# Changes to a minibinder against an LmbE family protein

The target was an LmbE family protein.

Target sequence: MILNSYNNILVLAPHTDDGELGLGGTISKLIELGKKVTYVAFSTAQQSVPEGFPKDILKTEVKKATAQLGISPENLIIYNYEVRKLGYVRQEILEELIRLKKANNFDLVFIPSLHDIHQDHTTIAQEGLRAFKNTTLLGYELIWNNLTFNTQCFVELNREHIQAKVEALKAYESQGTRDYLSEEFIFSLAKTRGVQAGCPYAEAFEVVRLFL

Starting binder sequence: MTAEELRRRIRRRLRRAIREFRRRGGGVDAVWIENALWVFFPDGSITIFIVDLTPEEKERMRRRFR

Predicted structure:
Amino acid sequence: MILNSYNNILVLAPHTDDGELGLGGTISKLIELGKKVTYVAFSTAQQSVPEGFPKDILKTEVKKATAQLGISPENLIIYNYEVRKLGYVRQEILEELIRLKKANNFDLVFIPSLHDIHQDHTTIAQEGLRAFKNTTLLGYELIWNNLTFNTQCFVELNREHIQAKVEALKAYESQGTRDYLSEEFIFSLAKTRGVQAGCPYAEAFEVVRLFL
Amino acid sequence: MTAEELRRRIRRRLRRAIREFRRRGGGVDAVWIENALWVFFPDGSITIFIVDLTPEEKERMRRRFR
């Protein structure tokens, strides 16, 4: 099985929830397969917190969401960079990524799509590409930002993997009624990619680099 | 087998498959390597399906690309 080629997985999330939205099912499958998954959130988006919630609620919510996917707490790394301003600190982000690379032996890295239109996502994707030159690098889809997305890699998932993604995203109570957080959307996207892949459910990725 | 040994095996088989695809000069083709379907397109792009299919489903899927 080709996934046995990878043991130490890195997920780069520009904001809390991006990793779960992009590949929550694949994360659940990788954990089930006994892989180490490290999740990095660069911004907790404190400026996006609605009235009635603590300013740091997204930090609490990402801890709950990643725990639901089976990510160990020591493998969750949370930064407090300001949302919509990651581009202004790209060199600092690159230095953090190089430090993480030196301290770990990551063999598979997930970034946002390089075609993502959000400036923070573009920054993280580009600095991920710069930091991880000799590593397989996959771009995950966030369809509301991905007017173009090249479905170049499909990972088969079962219903339990997609359900774990749904349950993880429920932790984001402060994010309310956004359509892309709904169970209906999450299963519909997974089923759409499953149809393309000839299986019940899948998640799709761009292949930025295949390092074999 | 270690992950590195598995990657080297995949690389060897993939390189051979790409050379044969280019030599043939035809349309789309596909090969199963390590329980993933690798689809080669005339524009030089590759699509990878990491799926756990029955032998019957694998053959049906491969035929989609011939």

All structures and outcomes here are computed predictions, and none was checked by experiment.

## F49E/M61Q

Binder F49, in strand 3, lay against target F154 and A197, and binder M61, in helix 2, also met A197. The double mutant ranked lower than the starting design. E49 kept only the contact with A197, while Q61 hydrogen-bonded to the target backbone at A197 and G198. Lost aromatic packing was a plausible cause, though neither change was tested alone.

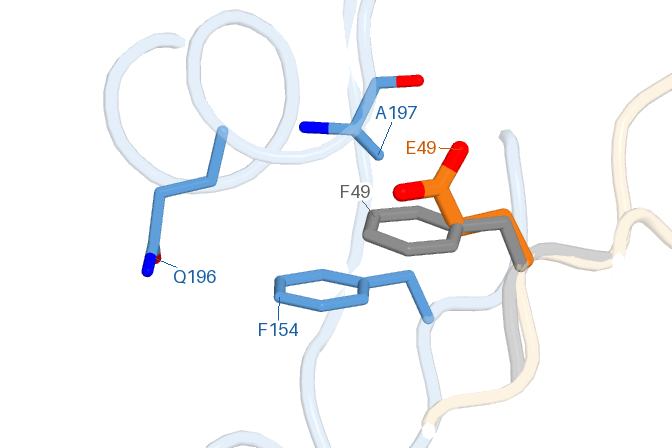
F49E beside target F154, Q196 and A197, with the old side chain gray, the new one orange and target residues blue. The close-ups each come from a single predicted structure, whose polar contacts are dashed; the description keeps to bonds found in a majority of the models.

## M61E

Glutamate replaced the binder methionine that rested on target A197. The predicted loss was large, and the starting sequence remained the working design. The mutant could not be placed reliably on the target, leaving no contacts to interpret. A negative charge may have been poorly suited to a patch of alanine and backbone carbonyls.

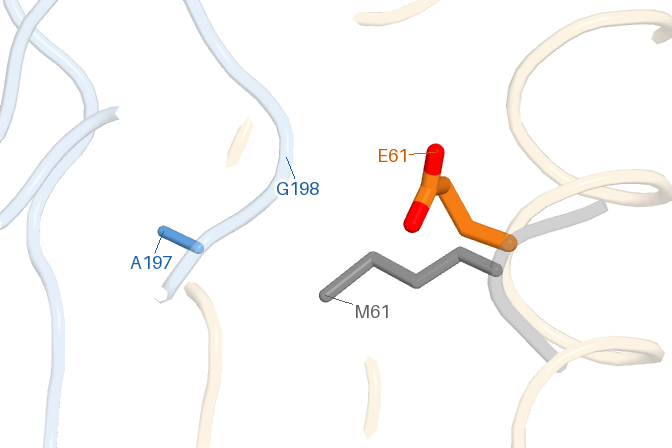
M61E near target A197 and G198.

## V51R

Binder V51, in the loop after strand 3, touched target E156. With arginine there, the mutant ranked higher and became the working design. R51 formed a salt bridge with target E156, lay against C199 and hydrogen-bonded to the backbone of A197 and G198. Its reach and positive charge probably outweighed the contacts lost elsewhere, including those from binder M61 and R64.

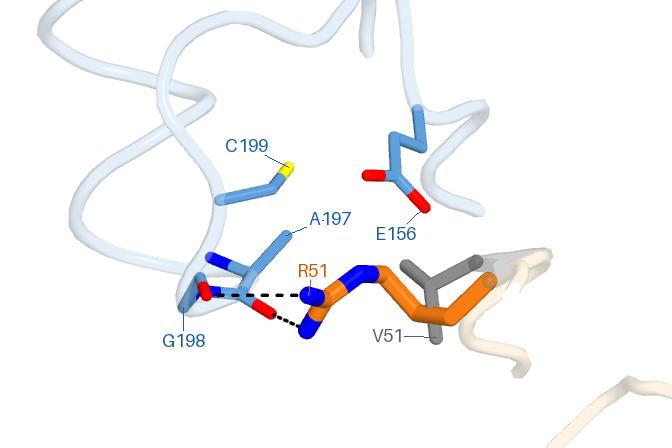
V51R with target E156, A197, G198 and C199.

## F49V

Valine took the place of the binder ring spanning target F154 and A197. The result was a predicted loss. V49 reached only F154, and binder R51 lost its hydrogen bond to target A197. Being hydrophobic was apparently insufficient here without the size to cover the patch.

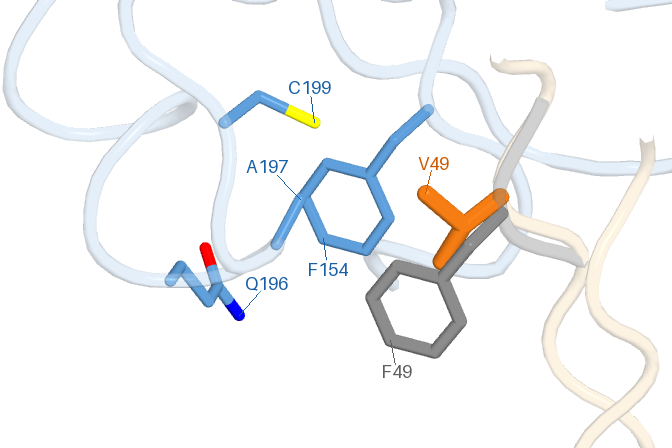
F49V with target F154, Q196, A197 and C199.

## N35D/M61F

In the working design, binder loop residue N35 only grazed target M1, and binder M61 scarcely reached target A197. Changing both brought a predicted gain, and the pair was carried forward. D35 contacted target M1 and hydrogen-bonded to the backbone of I2, while F61 rested on A197. Binder E34 lost its backbone bond to target I2. Either change could have helped by securing an edge of the interface.

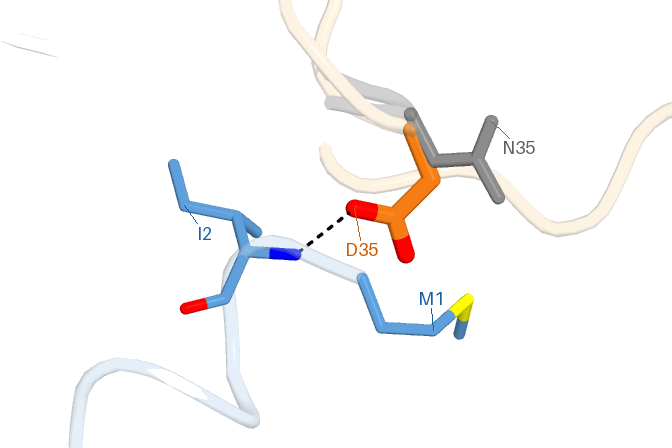
N35D beside target M1 and I2.

## R51I

This change put isoleucine in place of the binder arginine that engaged target E156, C199 and the backbone of A197 and G198. The mutant ranked lower. I51 merely touched E156, with no salt bridge or hydrogen bonds, suggesting that arginine's polar tip accounted for much of its value.

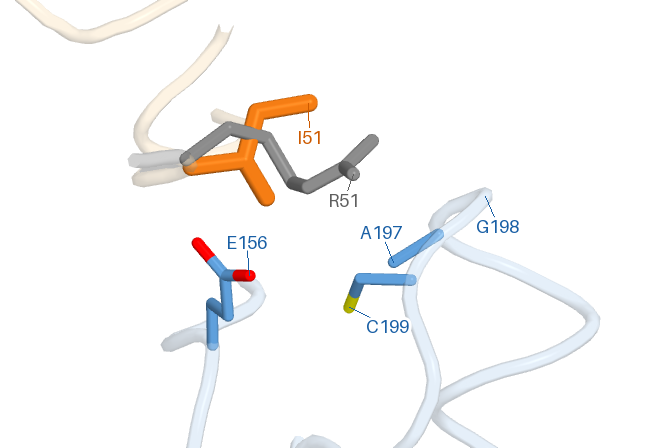
R51I with target E156, A197, G198 and C199.

## W38F

Binder W38, in strand 2, sat against target I2 and L210. Phenylalanine left the ranking about level, so tryptophan stayed. F38 kept the contact with I2 but fell short of L210. A smaller aromatic ring seemed adequate for this hydrophobic patch.

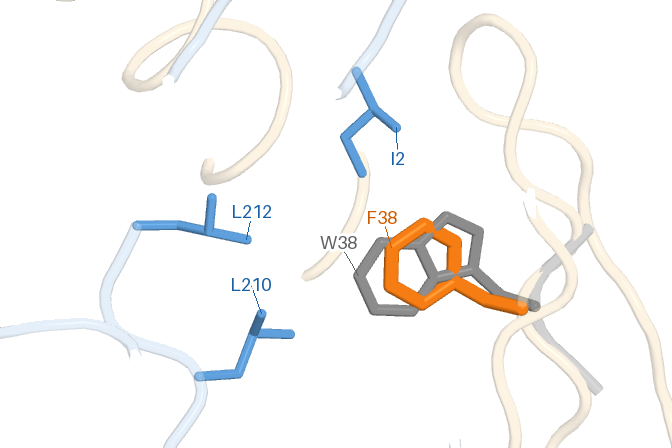
W38F near target I2, L210 and L212.

## I50L

Binder I50, in strand 3, contacted target I2 and V155, and its backbone paired with target F154 and E156. Switching to leucine gave a predicted loss. L50 retained all of this and added target L3 and C153, so its own contacts did not explain the result. Isoleucine's branching near the backbone may suit a strand better, and binder E34 also lost contacts with target M1 and I2.

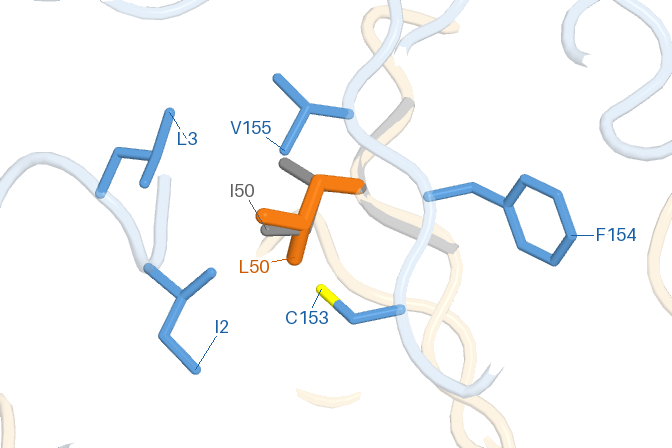
I50L among target I2, L3, C153, F154 and V155.

## L6E/D52E

Glutamate replaced both binder L6, which met target N4 from helix 1, and binder loop residue D52, whose backbone hydrogen-bonded to target E156. This mutant ranked far lower. E6 shifted to target S5 and E52 kept the backbone bond, but the salt bridge between binder R51 and target E156 disappeared. That break, or a charge replacing leucine, may have been responsible; the two changes were not separated.

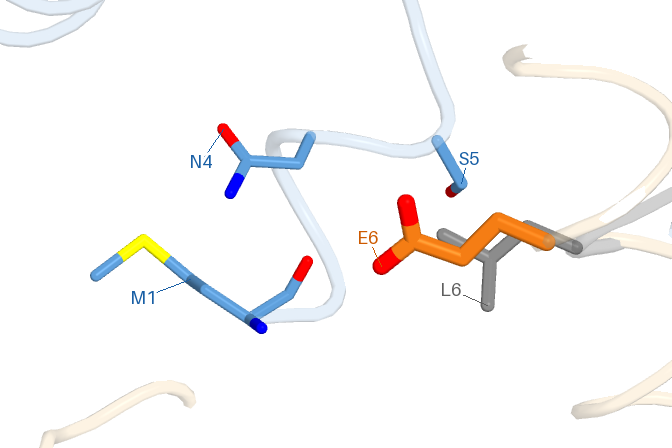
L6E beside target M1, N4 and S5.

## D29R

The charge was reversed at binder D29, a strand 1 residue with no lasting target contact. The prediction was essentially unchanged, and the change was not kept. R29 also made no consistent contact, which probably explained the tolerance despite some shifts elsewhere in the interface.

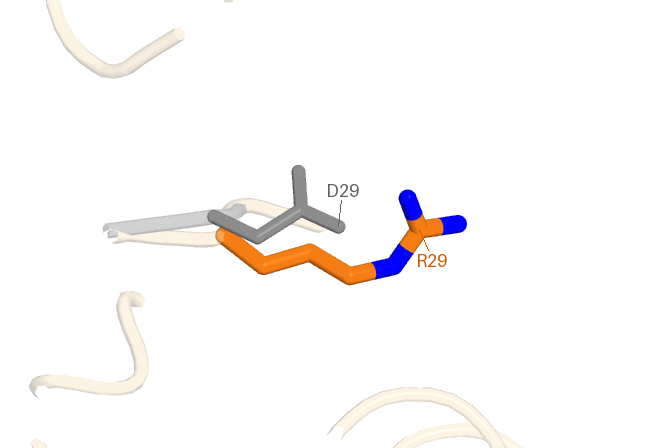
D29R, with no target residue near enough to draw.

## F61Y

This change added a hydroxyl to the binder ring lying on target A197. The mutant ranked about the same as the working design, which retained F61. Y61 preserved the packing and added a hydrogen bond to the A197 backbone. That bond may have only repaid the cost of taking the hydroxyl out of water.

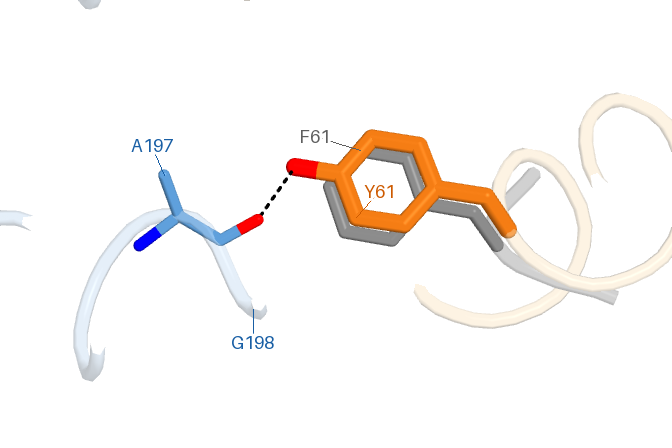
F61Y near target A197 and G198.

## L6I/F49V

Binder L6, touching target N4, became isoleucine, while binder F49, covering target F154 and A197, became valine. Together they produced a predicted loss. I6 reached both N4 and S5 on the target, but V49 and binder R51 again lost their contacts with A197. The resemblance to F49V alone pointed to valine as the likelier cause.

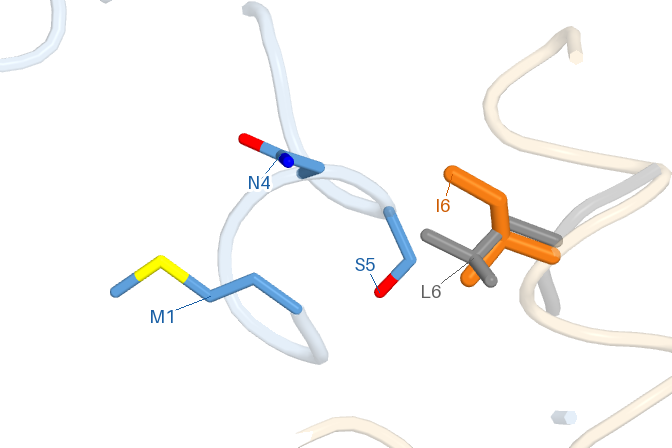
L6I beside target M1, N4 and S5.

## R51L

Leucine replaced binder R51, which linked target E156 to the stretch from A197 to C199. It ranked lower than the working design. L51 held on to C199 alone. Valine, isoleucine and leucine had now all trailed arginine, implying that this site rewarded charge and hydrogen bonding over nonpolar bulk.

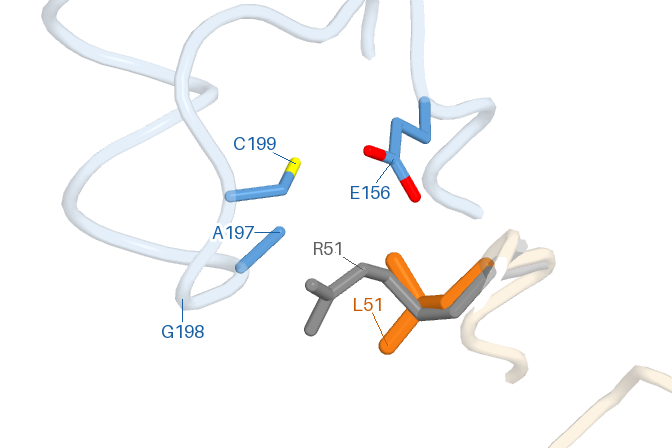
R51L with target E156, A197, G198 and C199.

## I46G

This change removed the side chain of binder I46, a strand 3 residue that only brushed target Q152. A large predicted loss followed. G46 had the same marginal contact, so the interface offered no explanation. Glycine may have loosened the strand that paired with the target, or left a hole in the binder's own packing.

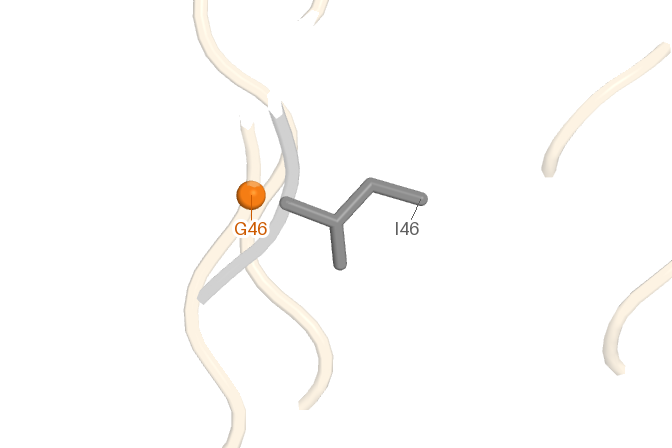
I46G, with no target residue within drawing range.

## I10Q/I50N

Polar amides replaced two binder isoleucines: I10, which met target L212 from helix 1, and I50, which contacted target I2 and V155 and paired with the target strand. The mutant ranked far lower. No trustworthy bound arrangement emerged. Putting polar groups against hydrophobic surfaces was probably costly, although neither change could be singled out.

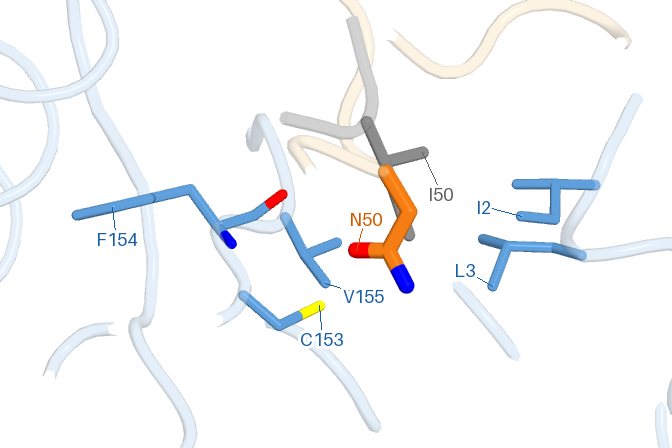
I50N overlaid on the working design's pose, with target I2, L3, C153, F154 and V155.

## L53A

Binder L53, in the loop after strand 3, had no persistent contact with the target. Trimming it to alanine yielded a predicted gain, and the change was kept. A53 only skimmed target E156, but neighboring binder D52 gained a salt bridge with target K29 and settled against E156 despite their like charges. The smaller side chain may have let the loop sit closer. The salt bridge alone was an unlikely explanation, since it had also appeared in mutants that ranked level or lower.

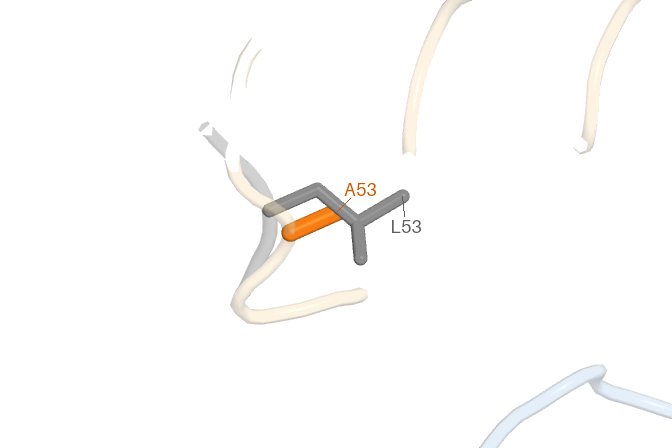
L53A, with no target residue close enough to show.

## The final design: N35D/V51R/L53A/M61F

The best design carried these four changes and ranked far higher than the start, with a confidently predicted interface.

Final binder sequence: MTAEELRRRIRRRLRRAIREFRRRGGGVDAVWIEDALWVFFPDGSITIFIRDATPEEKERFRRRFR

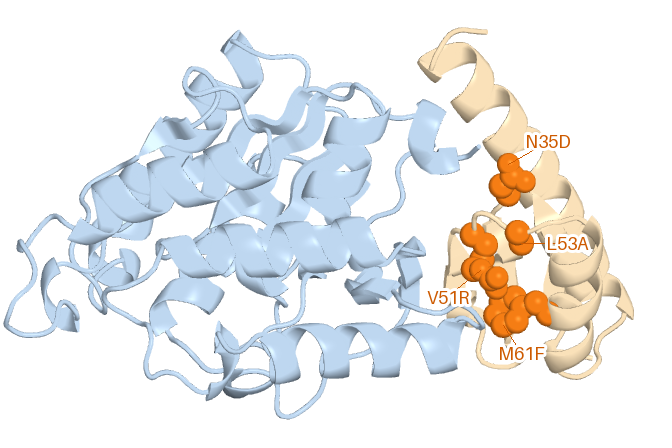
The final complex, with the target pale blue, the binder pale orange and side chains that differ from the start as orange spheres.

## What the predictions favored

The modelled interface centered on binder strand 3, where I48 and I50 paired with the target backbone at Q152, F154 and E156. The predictions favored a large hydrophobic ring at binder position 49, isoleucine at 50, and arginine at 51 to join target E156 to the backbone of A197 and G198. Alanine was preferred to leucine at 53.

Around that strand, binder I10, A36 and W38 gathered on target I2, while binder R7 and R11 bonded to the target backbone at S5 and L212. Tryptophan or phenylalanine served at binder position 38, and phenylalanine or tyrosine at 61. Aspartate at 35 was favored as a pair with F61.

The predictions argued against aliphatic residues at binder position 51, a small side chain at 49, glutamate at 61 and glycine at 46, even though that last position hardly met the target. Mutants that made binder positions 6, 10, 49 or 50 polar also ranked lower, though each of those changes was tested only alongside another.